User: The target is a HEPN domain-containing protein from Pseudomonadota, possibly just one domain of it, and the binder is a nanobody.

Target sequence: MQDAKLESLSPESRFDLAYNAAHALSLAALRQCGYRSDNRYLVFQCLKHTLGLPPQKWRVLDQAHRKRNLAEYEGFIDVDESLLSSLIRVTDEINALVEAMP

Starting nanobody: QVQLVESGGGLVQAGGSLRLSCTASGRTDNIALLAWFRQAPGKERDRVSAINVNIGRTWYHDSVKGRFTISRDNAKNTVYLQMNSLKPEDTAVYYCAAVQLATSEDDEVKRYWGQGTQVTVSS

Computed backbone of the complex, before any changes:
Amino acid sequence: MQDAKLESLSPESRFDLAYNAAHALSLAALRQCGYRSDNRYLVFQCLKHTLGLPPQKWRVLDQAHRKRNLAEYEGFIDVDESLLSSLIRVTDEINALVEAMP
Amino acid sequence: QVQLVESGGGLVQAGGSLRLSCTASGRTDNIALLAWFRQAPGKERDRVSAINVNIGRTWYHDSVKGRFTISRDNAKNTVYLQMNSLKPEDTAVYYCAAVQLATSEDDEVKRYWGQGTQVTVSS
């Protein structure tokens, strides 16, 4: 049960993978604009300026960030299927924009 | 769906100019990025230039900076590539591309390609 990636992807594992991918891609976009930040929330906030990401899509990342911070404090993630699905979708959108504007 | 149609390609001598056009039709809402790619014989398709529709930021491959200009006509859903000081190595099929963000929770990001337009630069 320790290796959810090899047997099946748990909701928690899928959330972690999607969240970390969104952060890495958002950071790449920020660096392409000549900036850097160690603050994951600030990196997401800049997406309007780095990739022109609409505010409603940024809200999904804000919700995911808040849930991840709560999980760090409480020791578990309560994964909402709707939030997970939205996070994966927004991550794919960020990826498509970054791929086209290296 | 979105359809992309390129035009303006042709045969030109080195040092000449061409202007490519790409018109998007169909369901064009939430197109966030328009781009030009090119593919020379025997090579992989490569990025040439892009414009972010929402913020207007442009990008150019180093090999075309200062010679090519990407621009957009918001009213006509059209993106242009002005190609000046053309060189034989610019010879390729040029493709228009678009990235469309999801319009609803049941949708996903889509990528579209045109059929391409040939640009041939003779020495």

Where is the site?

Reply: It is mostly helical, centered on the target's R89 to P102 and K48 to K57 stretches. Numbering is sequential along each chain rather than by an antibody scheme, and changes always refer to the binder. All structures and binding effects here come from computation, not measurement.

User: Is L33W/N52Q/I55T/D107Y better, worse or tied with the starting design?

Reply: Much worse, by prediction. Originally, binder L33 rests on target L97, A100 and M101, while binder N52 and I55 meet the target's L51 backbone and G52. Binder D107 only grazes the target. The variant has no reliable placement, and no single change can be blamed.

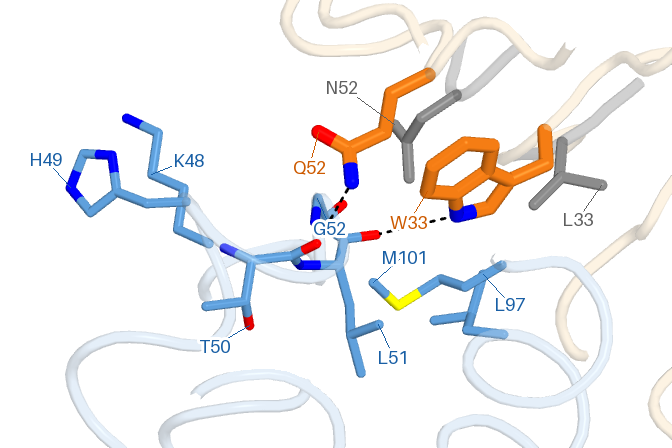
L33W and N52Q near target L51, L97 and M101, with old side chains gray, new ones orange and target residues blue. Dashes in these pictures mark polar contacts in a single prediction; the text goes by what most predictions agree on, which may be fewer bonds.

User: Is L101Y a tighter or looser binder?

Reply: Far looser, in the prediction. Binder L101, in CDR3, nestles against target P54, K57, E93 and L97. With tyrosine, no dependable complex emerges, so there are no new contacts to explain the drop.

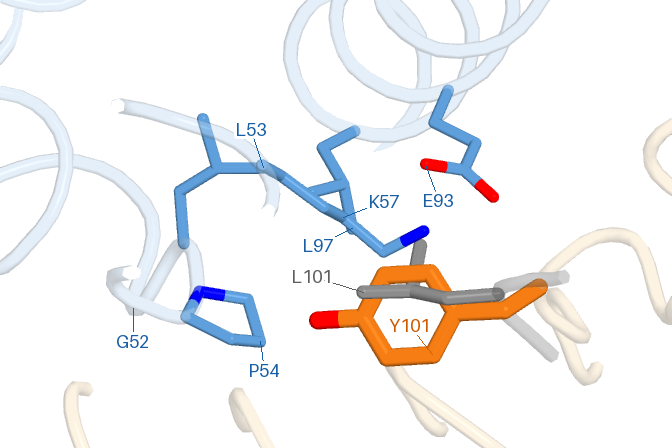
L101Y beside target P54, K57, E93 and L97.

User: What happens to binding with L101S/S104D?

Reply: It is predicted to stay about level, so the starting design remains the current lead. Binder S101 trades leucine's packing for a hydrogen bond to target E93, and binder D104 makes no lasting contact. Elsewhere, binder N54 loses target G52 while binder F37 gains target A100. Gains and losses may cancel.

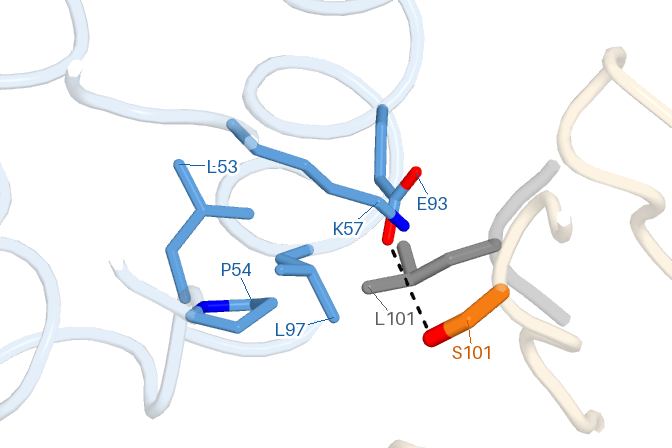
L101S near target K57, E93 and L97.

User: Does V99E/S104Y weaken the hold?

Reply: Yes, the predicted hold is much weaker, with no trustworthy arrangement. Binder V99 lies against target A96 and L97, whereas binder S104 hardly reaches target R89. A charge on that nonpolar patch is a plausible cause, though this round does not isolate it.

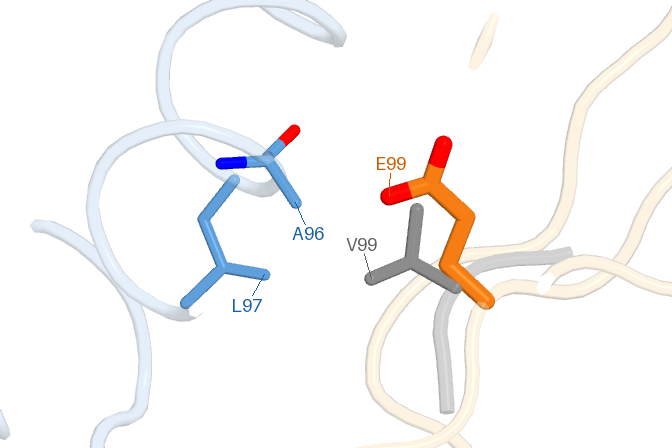
V99E beside target A96 and L97.

User: How would you tag A32G/L33A/V99N/L101F?

Reply: Far worse, as computed, without a convincing docked structure. The original residues all lie against or near target L97. Shrinking binder positions 32 and 33 and making 99 polar may strip away its nonpolar cover, but phenylalanine could also contribute.

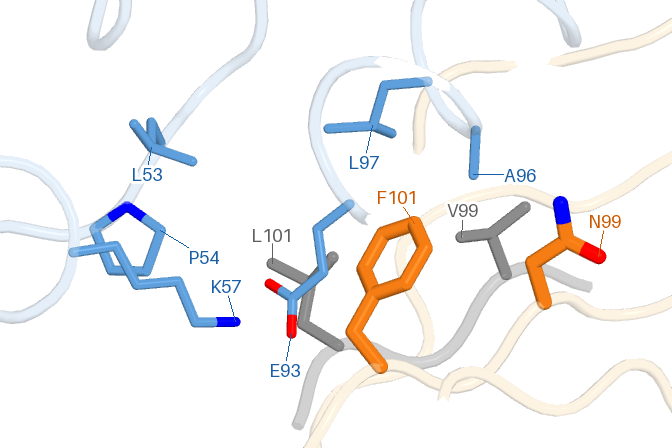
L101F and V99N around target P54, E93, A96 and L97.

User: Tighter or looser with R57V?

Reply: Looser, the prediction says. Binder R57, in CDR2, hydrogen-bonds to the backbone of target T50 and leans on target M101. Valine keeps no stable contact, probably because it lacks both the reach and the hydrogen-bonding tip.

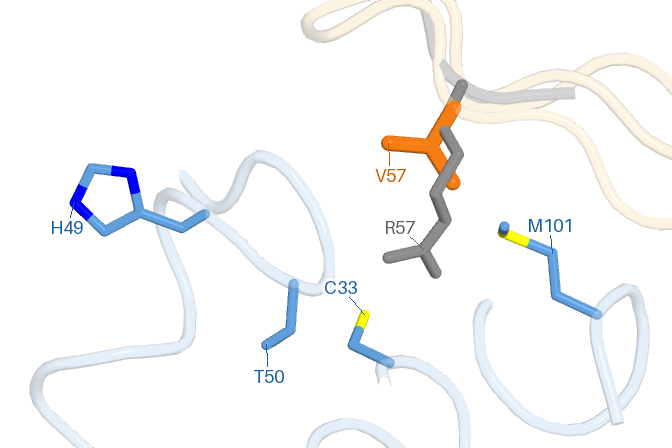
R57V near target T50 and M101.

User: What does E105D do to binding?

Reply: Predicted binding stays roughly level, and the change is not kept. Binder position 105 retains its backbone hydrogen bond to target R89, and aspartate swaps packing for a salt bridge with that arginine. A new charge pair need not bring a net gain.

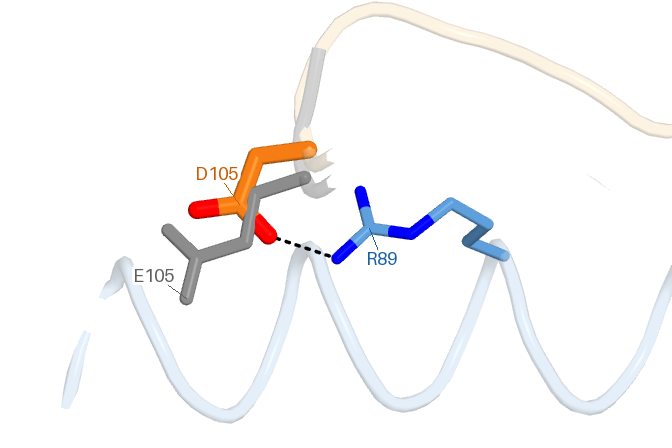
E105D beside target R89.

User: Is the hold reduced by L101K/V109N?

Reply: Yes, sharply in the prediction, and the placement becomes uncertain. Binder L101 sits by target P54, K57, E93 and L97, and binder V109 against target D92 and E93. Losing nonpolar packing, or bringing lysine near target K57, might be responsible.

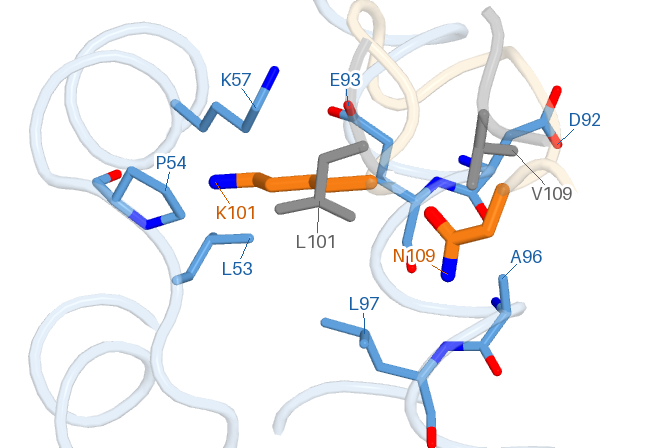
L101K and V109N laid onto the earlier design's pose, near target K57, D92, E93 and L97.

User: Better, worse or a tie for N54S/I55V/D107N/R111K?

Reply: Predicted to be much worse. In the current lead, binder N54 and I55 contact target G52, and binder R111 lies on target A96 and forms a salt bridge with target E99. The substitutions look mild, yet together they leave no credible pose, and the culprit is unclear.

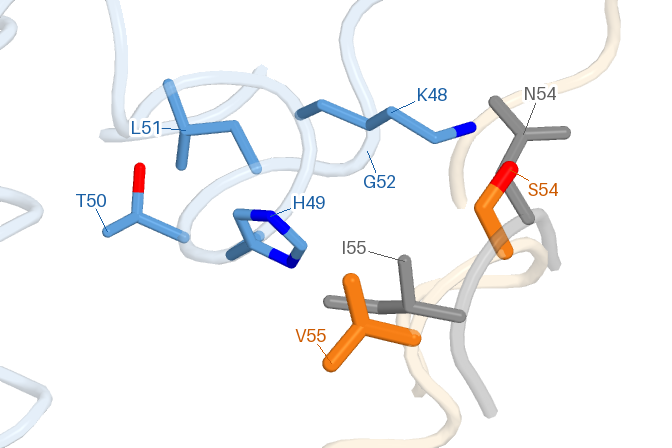
I55V and N54S beside target T50, L51 and G52.

User: Does L33E bind more tightly or more loosely?

Reply: Far more loosely, by computation, with no settled binding position. Binder L33, in CDR1, covers target L97, A100 and M101. Glutamate would likely shed water there without finding a positive partner, which suggests this spot needs a nonpolar side chain.

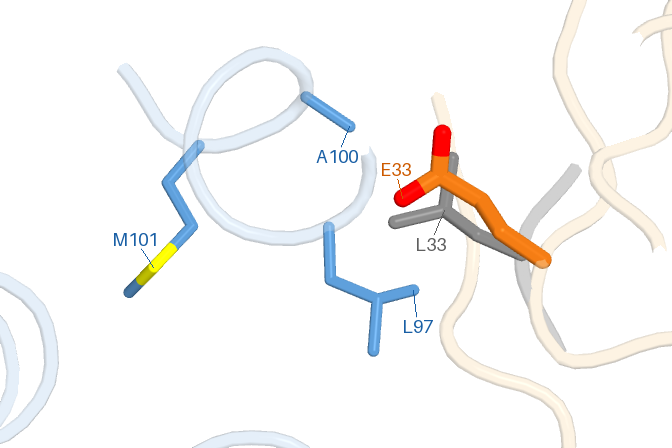
L33E facing target L97, A100 and M101.

User: What happens when the binder carries V99I?

Reply: Predicted binding improves, and this becomes the current lead. Isoleucine touches target A96 and L97 just as valine does, and its extra carbon probably fills the space better. Binder I55 also gains contact with target T50 and L51.

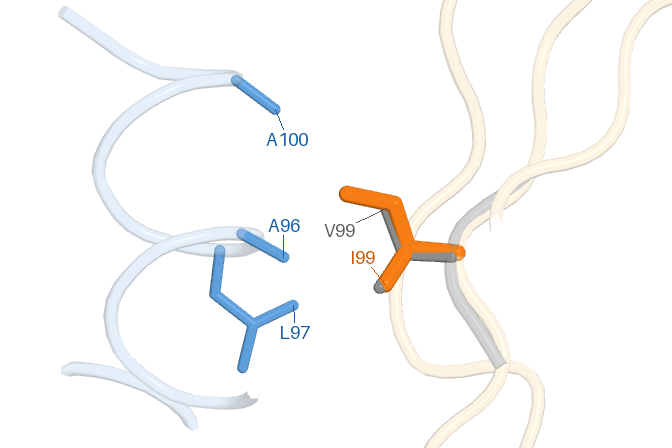
V99I beside target A96, L97 and A100.

User: Does adding N52L/D106G loosen the hold?

Reply: No, the modelled hold is firmer, and both changes join the current lead. Binder position 52 exchanges a hydrogen bond to the target's L51 backbone for packing against target L51 and M101, and binder A32 settles onto target L97. Binder position 106 has no persistent contact either way. Leucine seems to suit these greasy neighbors, but glycine could help through loop shape.

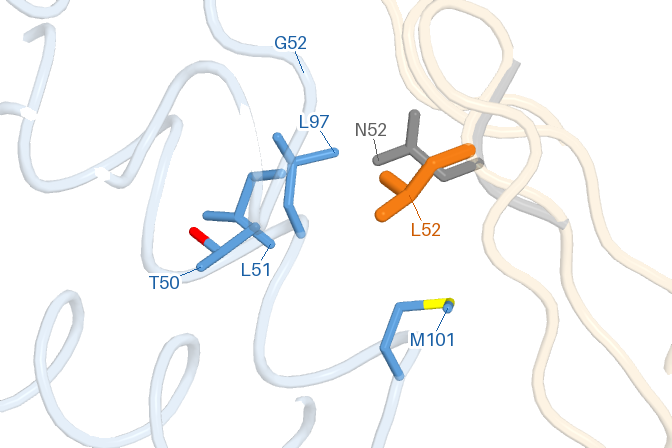
N52L near target L51, L97 and M101.

User: How does T58I rate against the current lead?

Reply: A predicted tie, so it is set aside. Either side chain at binder position 58 only brushes target M101, apparently too lightly for added hydrophobicity to matter.

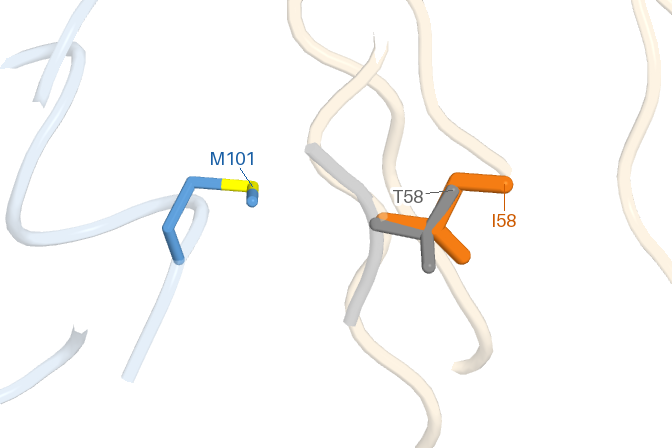
T58I near target M101.

User: Is L52S/R57K tighter or looser?

Reply: It is expected to be looser. Binder S52 gives up leucine's packing on target L51 and M101. In the current lead, binder R57 hydrogen-bonds to target Q32 and the T50 backbone and lies against target C33 and M101; lysine keeps only C33. Either loss could matter, and preserving the charge does not preserve arginine's contacts.

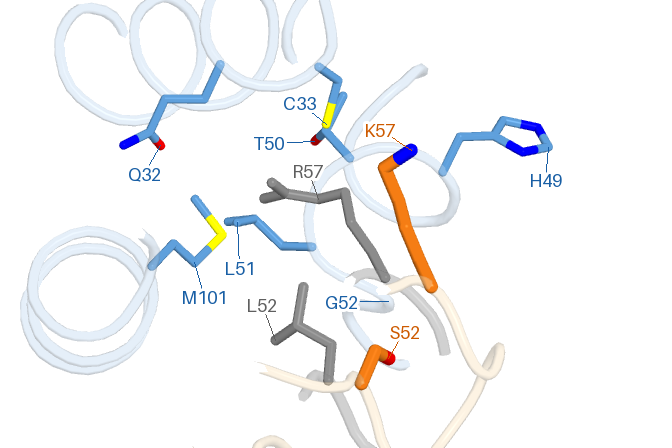
R57K and L52S among target Q32, C33, T50, L51 and M101.

User: What becomes of binding with E105Y?

Reply: It stays about level in the prediction, leaving the current lead in place. Binder Y105 loses the backbone hydrogen bond to target R89 and merely skims target S82, S85 and R89. That bond appears dispensable.

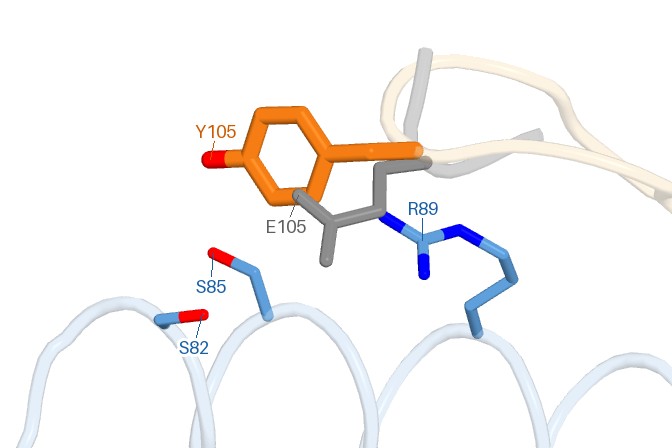
E105Y near target S82, S85 and R89.

User: Does T58I/L101Y/E108R/R111Y reduce the hold?

Reply: No, the predicted hold strengthens, and the whole set enters the current lead. Binder Y101 spreads across target L53 and L97 as well as P54, K57 and E93. Binder R108 forms salt bridges with target D3 and D92, where glutamate has no regular partner. Binder Y111 rests on target A96, which arginine by now only grazes, while binder I58 remains marginal.

No change earns the credit alone. Since L101Y by itself fares badly in the starting design, its effect seems to depend on the surrounding sequence.

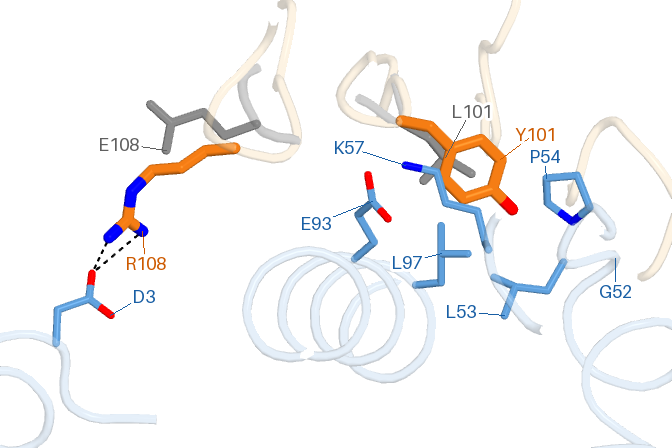
L101Y and E108R with target D3, L53, P54, K57, E93 and L97.

User: Which tag fits Y101N?

Reply: Much worse, as predicted against the current lead. Binder N101 retains target E93 but loses L53, P54, K57 and L97, and binder N54 no longer lies against target G52. The ring's broad coverage seems important in this design, although small, polar serine is tolerated in the earlier L101S/S104D variant.

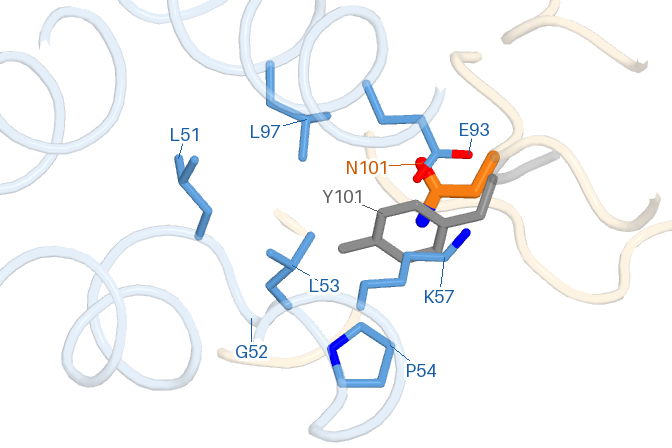
Y101N near target L53, P54, K57, E93 and L97.

User: Tighter or looser with L33Y?

Reply: Looser by prediction, so leucine stays. Binder Y33 gains a hydrogen bond to the target's A100 backbone and still touches A100 and M101, but loses L97. Binder L52 also loses target L97, and binder R47 shifts from target E99 and P102 to A100. The ring probably fits this patch less well than leucine.

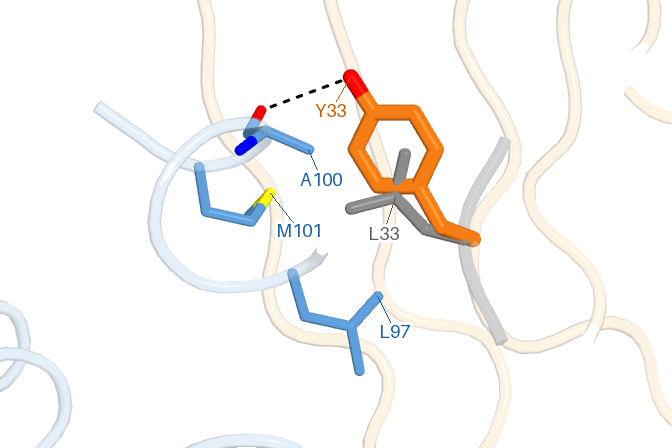
L33Y beside target L97, A100 and M101.

User: Which design is best overall?

Reply: The one carrying N52L/T58I/V99I/L101Y/D106G/E108R/R111Y. Its predicted binding is far better than the starting design's, and its interface is modelled with confidence.

Final nanobody: QVQLVESGGGLVQAGGSLRLSCTASGRTDNIALLAWFRQAPGKERDRVSAILVNIGRIWYHDSVKGRFTISRDNAKNTVYLQMNSLKPEDTAVYYCAAIQYATSEGDRVKYYWGQGTQVTVSS

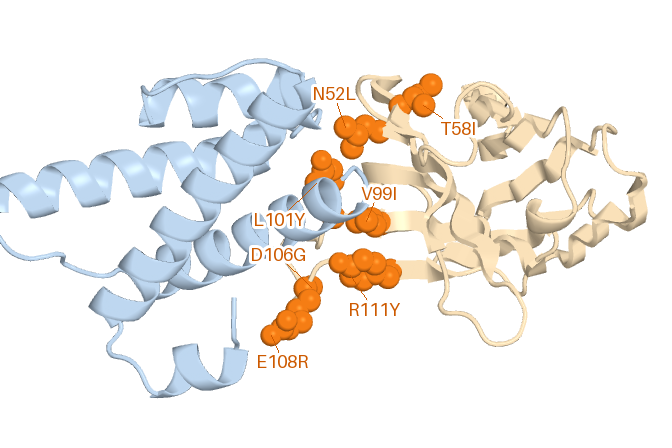
The final complex, with the target pale blue, the binder pale orange and side chains that differ from the start as orange spheres.

User: What does this target want from a binder?

Reply: The predictions favor aliphatic cover for the target's nonpolar patch of L51, A96, L97, A100 and M101, supplied by binder L33, I99 and probably L52. At binder position 57 they favor arginine, which reaches target Q32 and the T50 backbone. In the final sequence context, they favor tyrosine at binder position 101, spanning target L53, P54, K57, E93 and L97.

Binder R108 facing the acidic target D3 and D92, and binder Y111 on target A96, belong to the favored design, though neither is tested alone. Binder R47, N54, I55, W59, A102 and V109 supply supporting contacts, while binder positions 58 and 105 tolerate the substitutions tried.

The predictions argue against glutamate or tyrosine at binder position 33, shortening binder R57, replacing binder Y101 with asparagine and, less certainly, polar or charged side chains at binder position 99.